# Fitting a nanobody to a helical face of a DUF503 protein

The site on this bacterial DUF503 domain-containing protein poses a problem of mixed chemistry. Acidic, basic and neutral polar side chains lie among hydrophobic ones, along a helix and a neighboring strand. A binder that covers this surface displaces water, so it must compensate the polar groups it buries while also matching their surroundings in shape.

The binder here is a nanobody. All structures and binding outcomes described are computed predictions, not measurements.

Target sequence: MIVAMACITLHLPENRSLKGKRSVLKSLIEKIRHRYNAAIAEVDDHDLWQQAKLGLALVSNDSQLLDAMITKIIRYIEDQHVAQVVDSQVELWHW

Starting nanobody: EVQLLESGGGEVQPGGSLRLSCAASGFDFRILVMSWYRQAPGKQREWVSTIFPLGVTKYAESVKGRFTISRDNAKNTLYLQMSSLRAEDTAVYYCAKAKHDVFSGVDNEDSYDYWGQGTLVTVKP

Modelled complex:
């Protein structure tokens, strides 16, 4: 069993308020959760207007599938044109 | 325009080491599966190794433990570190870019839409 854990740091250059950030992130998180069946949440930088950290977890027995799924999630975030992925830290944990 | 340019080939003694590089441009390198293939004179081109966007790797059985594939997404560069080289490793080595959204069947040539010109590796007798 393999668990992929990721911390994805987002920059939101056009956002001007915490309320605006929460709205964008809520929509984005709901879309990712439904589309990819991923455990995902905002995990840090809650008080920043133009930065967010998303925590992400996926489980599989196939490390290639996990790489592909996280790669697709990162591409999906950038394709929504509301945030830029400025950092991603990914670990695969064999349990 | 997609470009893949291999370098680092040359002559080496048996047991020696070489590092191949492939400079990539014209596409988003960060999100694509990349592979090395090789072709010895008079033989079919064969799969050597694959690396996925986040660093998951696969190797042909004939090179496991001797070759290491890696990528530097900031430099758009693919690498193959070859060690314990043998005469049967003599071939032209090719860098290959997977088709968009291809993450399976990575040891099949049909998964790749662009290929480099190749770099020659010769392991002396």
């Amino acid at each position: 069993m393999i668990v992929a854990m990721a911390c994805i740091t987002l920059h939101l250059p056009e956002n001007r308020s915490l309320k605006g950030k929460r709205s964008v992130l809520k929509s984005l998180i709901e879309k990712i959760r439904h589309r990819y069946n991923a455990a995902i949440a905002e995990v840090d930088d809650h008080d920043l207007w133009q930065q967010a950290k998303l925590g992400l977890a996926l489980v599989s027995n196939d490390s290639q599938l996990l790489d592909a799924m996280i790669t697709k999630i990162i591409r999906y975030i950038e394709d929504q044109h509301v945030a830029q992925v400025v950092d991603s830290q990914v670990e695969l944990w064999h349990w | 325009e997609v470009q893949l340019l291999e370098s680092g080939g040359g002559e080496v003694q048996p047991g020696g080491s070489l590092r191949l590089s492939c400079a990539a441009s014209g596409f988003d390198f960060r999100i694509l599966v990349m592979s090395w293939y090789r072709q010895a004179p008079g033989k079919q081109r064969e799969w050597v190794s694959t690396i996925f966007p986040l660093g998951v790797t696969k190797y042909a059985e004939s090179v496991k433990g001797r070759f290491t594939i890696s990528r530097d997404n900031a430099k758009n560069t693919l690498y193959l570190q070859m060690s314990s080289l043998r005469a049967e490793d003599t071939a032209v080595y090719y860098c290959a870019k997977a088709k968009h959204d291809v993450f399976s069947g990575v040891d099949n040539e049909d998964s790749y839409d662009y290929w480099g010109q190749g770099t020659l590796v010769t392991v002396k007798p």

Residues are numbered sequentially along each chain, without an antibody numbering scheme. Each round tests a nanobody substitution against the parent sequence, meaning the best design so far, and only an improvement is carried forward.

## 1. His100→Asp

His100, in the nanobody's CDR3 loop, only grazes target Arg75. With aspartate in its place, the modelled interface is about as good as before, and the parent sequence stands. Asp100 forms a salt bridge with Arg75, while binder Asp28 comes close to the like-charged target Glu78. The attraction and repulsion may offset each other.

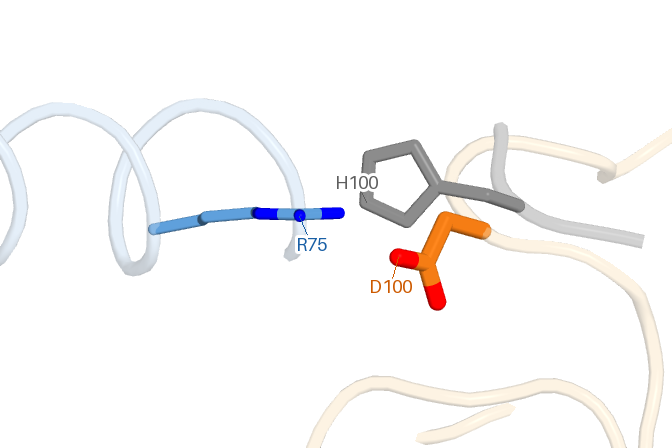
His100→Asp beside target Arg75, with the old side chain in gray, the new one in orange and target residues in blue. In every panel, a dashed line is a polar contact in that particular model; some don't hold up in repeat predictions, and the text doesn't count them.

## 2. Arg30→Phe

Arg30 in CDR1 makes a salt bridge with target Glu78. The predicted effect of phenylalanine here is negative. The model cannot place the variant with confidence, but losing the positive partner for Glu78 is a plausible cause.

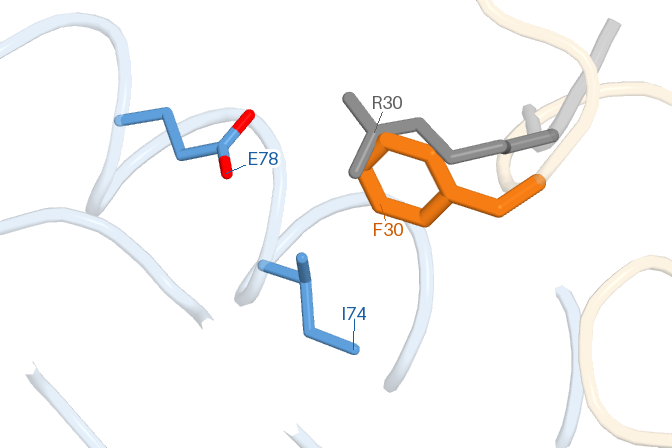
Arg30→Phe, shown with target Ile74 and Glu78.

## 3. Leu54→Phe

Leu54 in CDR2 rests against target Asp67 and Ile70 and shares a backbone hydrogen bond with Asp67. When it becomes phenylalanine, the modelled interface improves, and the substitution enters the parent sequence.

Phe54 keeps those contacts and also reaches target Thr71, Ile74 and Val90. The ring probably covers more of the largely hydrophobic patch between helix and strand. Elsewhere, binder Arg30 gains a hydrogen bond to the backbone of target Val85, and binder Ile31 a backbone hydrogen bond with target Arg75, although binder Asp28 now sits near target Glu78.

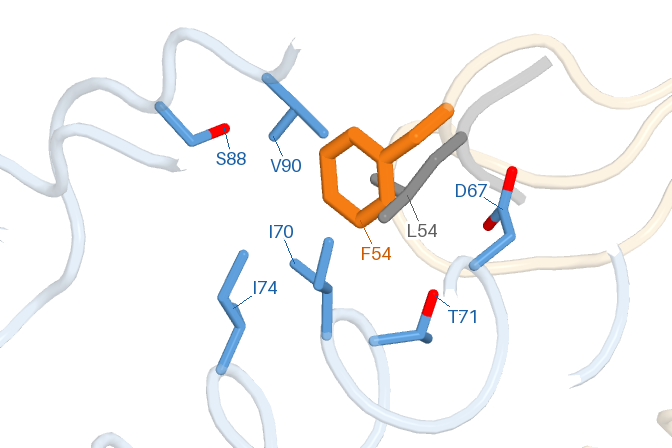
Leu54→Phe among target Asp67, Ile70, Thr71, Ile74, Ser88 and Val90.

## 4. Asp101→Lys

Asp101 in CDR3 forms a salt bridge with target Arg75 in the starting design, though in the current parent the two hardly meet. The lysine variant is far less likely to bind, by the model, and has no reliable pose. Repulsion between lysine and Arg75 may contribute.

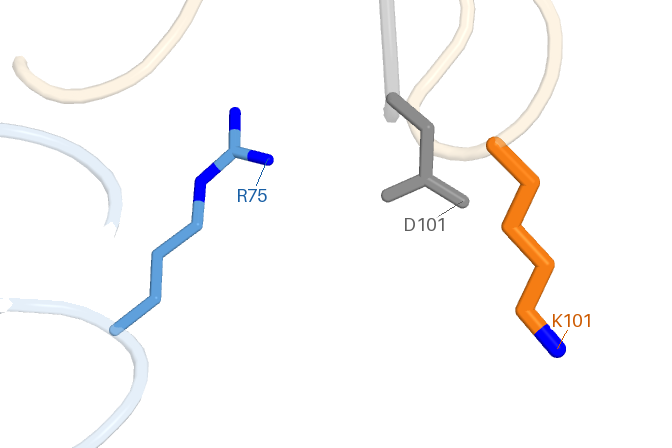
Asp101→Lys near target Arg75, with the variant laid onto the parent's pose.

## 5. Phe54→Trp

Phe54 spans target Asp67, Ile70, Thr71, Ile74 and Val90. Enlarging it to tryptophan is expected to hurt badly, so phenylalanine stays. No dependable structure emerges. Since phenylalanine outperforms both leucine and tryptophan, the patch seems to suit a single ring, with too little room or the wrong shape for an indole.

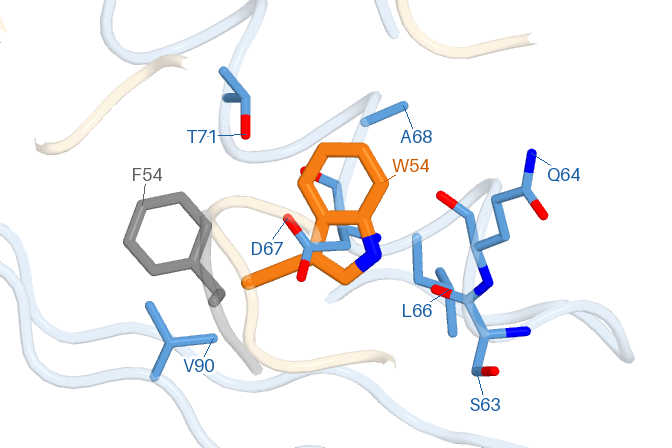
Phe54→Trp laid onto the parent's pose, with target residues including Asp67, Thr71 and Val90.

## 6. Asp101→Val

This round replaces Asp101, in marginal contact with target Arg75, with uncharged valine. The predicted effect is strongly negative, and the variant's placement is uncertain. Removing the charge is thus costly, as reversing it is. The acid may matter more than its slight contact in this parent suggests.

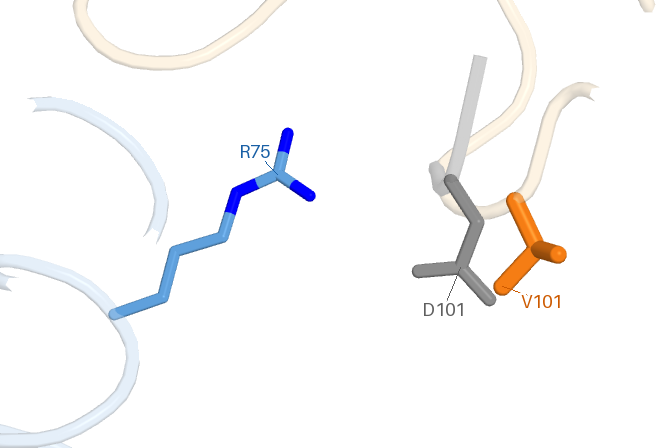
Asp101→Val near target Arg75, superimposed on the parent's pose.

## 7. Val56→Asn

Val56 in CDR2 lies against target Ser63, Gln64 and Asp67, with a backbone hydrogen bond to Asp67. Asparagine makes the nanobody much less likely to bind, by the model, and leaves no trustworthy contacts to inspect. The two residues are similar in size, which points to the cost of partly burying a polar amide.

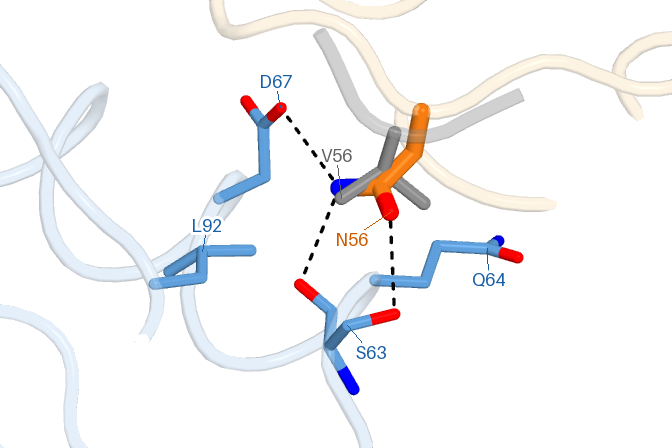
Val56→Asn with target Ser63, Gln64, Asp67 and Leu92.

## 8. His100→Pro

In the current parent, His100 leans on target Arg75 and shares a backbone hydrogen bond with it. With proline, the modelled interface deteriorates. Pro100 scarcely reaches Arg75, binder Ile31 loses its packing against that arginine, and binder Val56 loses its backbone hydrogen bond with target Asp67. Proline restricts the backbone and lacks an amide hydrogen, so it may reshape CDR3 and shift the other loops on the target.

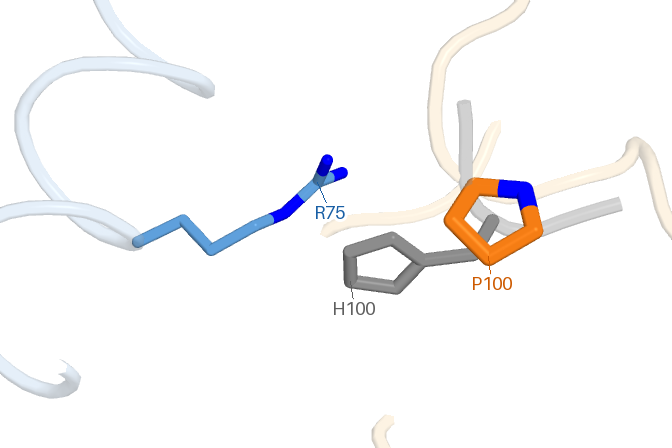
His100→Pro next to target Arg75.

## 9. Ser104→Asn

Ser104 in CDR3 just brushes target Gln64. Substituting asparagine leaves predicted binding essentially unchanged, and serine is retained. Asn104 does form a hydrogen bond with Gln64, but such a bond may be worth little more than the bonds to water that it replaces.

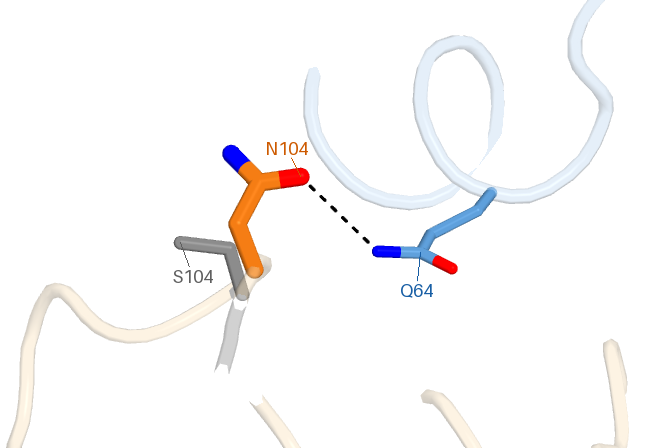
Ser104→Asn next to target Gln64.

## 10. Pro53→Ile

Pro53 in CDR2 sits against target Thr71. Isoleucine here is expected to hurt severely, and the model settles on no convincing arrangement. Both side chains are nonpolar, so proline's compact shape or its hold on the loop backbone may be what positions the neighboring Phe54.

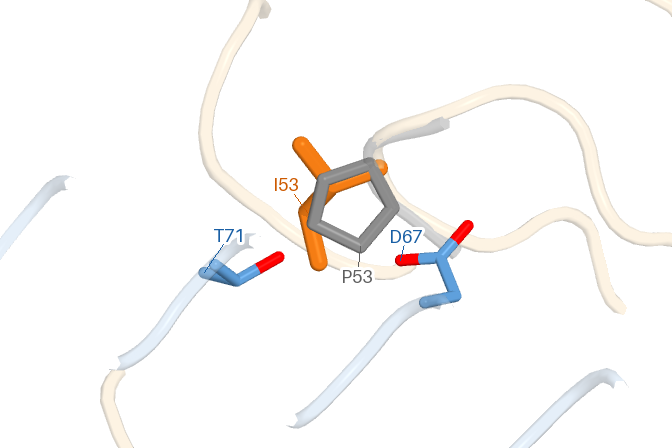
Pro53→Ile with target Asp67 and Thr71.

## 11. Ile31→Leu

Ile31 in CDR1 meets target Arg75 through packing and a backbone hydrogen bond. Its isomer leucine has a positive predicted effect and joins the parent sequence.

Leu31 keeps the hydrogen bond but now nestles against target Thr71 and Ile74. Branching farther from the backbone probably fits it to the patch that Phe54 also covers. The gain comes even though binder Arg30 loses its bond to target Val85 and binder Phe103 loses its packing against Arg75.

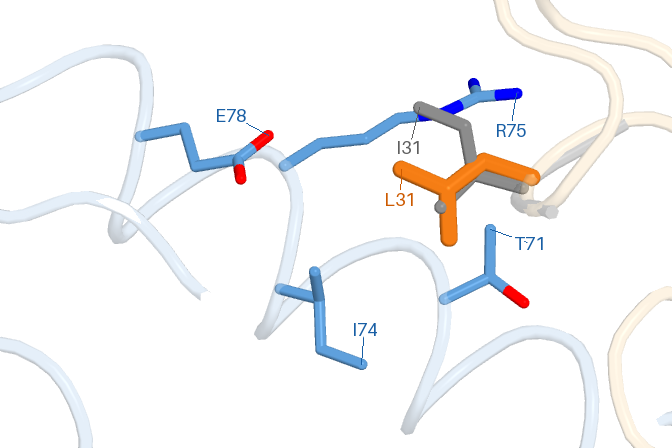
Ile31→Leu among target Thr71, Ile74, Arg75 and Glu78.

## 12. Phe52→Met

Phe52 in CDR2 contacts target Gln64 and Asp67. The methionine variant is more likely to bind, by the model, and becomes the parent sequence. Met52 preserves both contacts and adds target Ala68. A flexible, unbranched chain may follow the helix surface more closely than a rigid ring does.

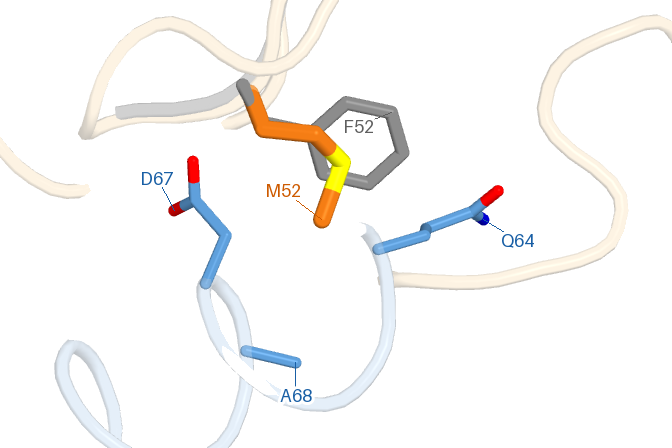
Phe52→Met with target Gln64, Asp67 and Ala68.

## 13. Val56→Lys

Val56 still covers target Ser63, Gln64 and Asp67. Changing it to lysine has a sharply negative predicted effect, with no reliable pose. Although Asp67 offers an opposite charge nearby, stripping water from lysine may cost more than any pairing returns.

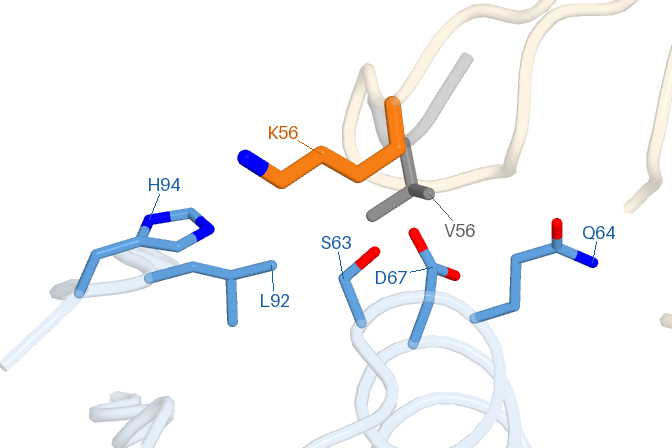
Val56→Lys with target Ser63, Gln64, Asp67, Leu92 and His94.

## 14. Val56→Gln

Glutamine is next to replace Val56 over target Ser63, Gln64 and Asp67. The modelled interface deteriorates. Gln56 hydrogen-bonds to Ser63, keeps the Asp67 contacts and reaches target Leu92. However, it no longer rests on Gln64, and binder Lys58 loses its hydrogen bond to that residue. As with asparagine and lysine, a polar tip seems a poor trade for nonpolar packing.

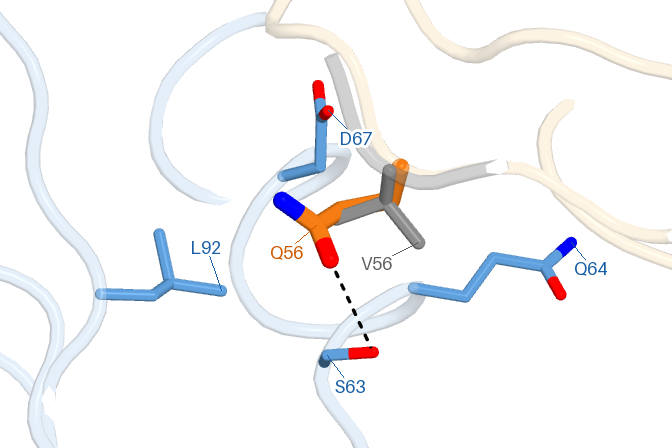
Val56→Gln beside target Ser63, Gln64, Asp67 and Leu92.

## 15. Val56→Trp

Tryptophan now takes the place of Val56 against target Ser63, Gln64 and Asp67. The predicted effect is roughly neutral, so valine stays. Trp56 reproduces valine's contacts, while the binder loses the Lys58 hydrogen bond to Gln64 and the Asp101 salt bridge to target Arg75, both present in this parent. Across the variants at position 56, nonpolar character appears to matter more than size.

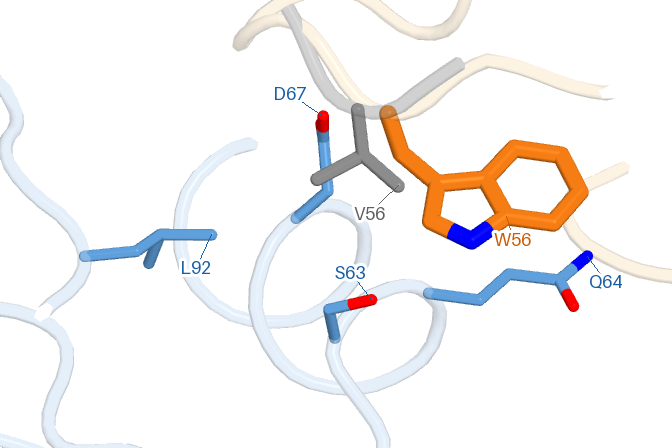
Val56→Trp, shown with target Ser63, Gln64, Asp67 and Leu92.

## 16. Leu31→Glu

Leu31 touches target Thr71 and Ile74 and has a backbone hydrogen bond with target Arg75. Glutamate is expected to hurt, and leucine is kept.

Glu31 retains the hydrogen bond and adds a salt bridge with Arg75. Binder Phe103 also regains contact with that arginine, and binder Asp28 is no longer close to target Glu78. These gains are apparently outweighed by losing leucine's packing and the salt bridge between binder Arg30 and Glu78.

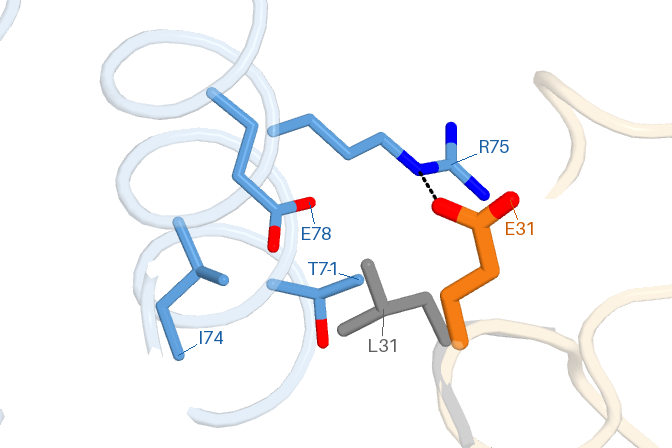
Leu31→Glu among target Thr71, Ile74, Arg75 and Glu78.

## 17. Ser104→Asp

Ser104 makes only glancing contact with target Gln64. With aspartate, the nanobody is about as likely to bind, by the model, and the parent sequence is unchanged. Asp104 is similarly peripheral, which suggests that this position tolerates small polar residues without contributing much.

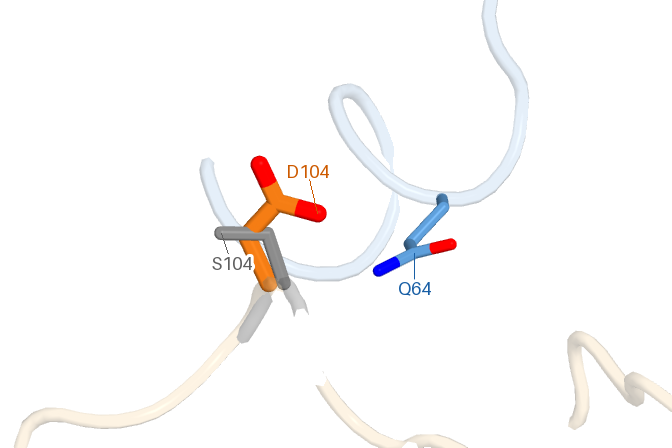
Ser104→Asp beside target Gln64.

## What this target wants from a binder

The best design combines Leu54→Phe, Ile31→Leu and Phe52→Met. By the model, it is far more likely to bind than the starting nanobody, and its interface is predicted with confidence.

Final nanobody: EVQLLESGGGEVQPGGSLRLSCAASGFDFRLLVMSWYRQAPGKQREWVSTIMPFGVTKYAESVKGRFTISRDNAKNTLYLQMSSLRAEDTAVYYCAKAKHDVFSGVDNEDSYDYWGQGTLVTVKP

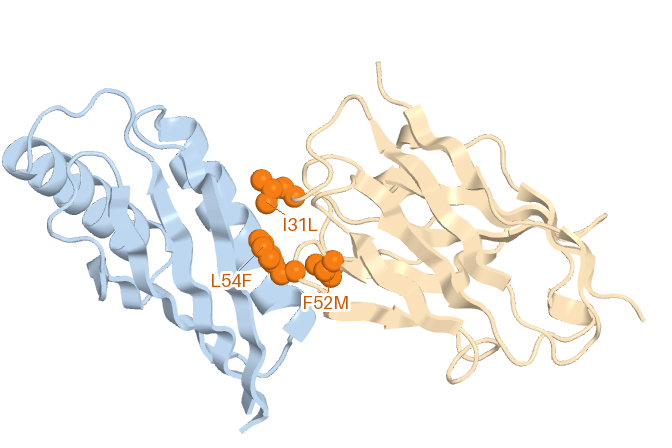
The final complex, with the target in pale blue, the nanobody in pale orange and the side chains that differ from the start as orange spheres.

The predictions favor nonpolar side chains shaped to the target helix. Binder Phe54 covers the patch around target Ile70, Ile74 and Val90, with binder Leu31 alongside on Thr71 and Ile74. Flexible Met52 extends to target Ala68. Position 53 is best left as proline, and position 56 favors a hydrophobic residue, for which valine is enough.

Around this core, the predictions favor keeping the polar partners. Binder residues 54 to 56 make backbone hydrogen bonds with target Asp67. Basic Arg30 pairs with target Glu78, while acidic Asp101 and its neighbor His100 engage target Arg75. Binder Phe103 lies over target Ala68, Thr71 and Lys72, and binder Lys58 bonds to target Gln64, though no round tests either position.

The predictions argue against tryptophan at 54, amides or lysine at 56, proline at 100, and giving up the charges at 30 or 101. They also offer no net reward for the new salt bridges or hydrogen bonds tried at 31, 56, 100 and 104. On this surface, the modelled gains come with closer nonpolar fit.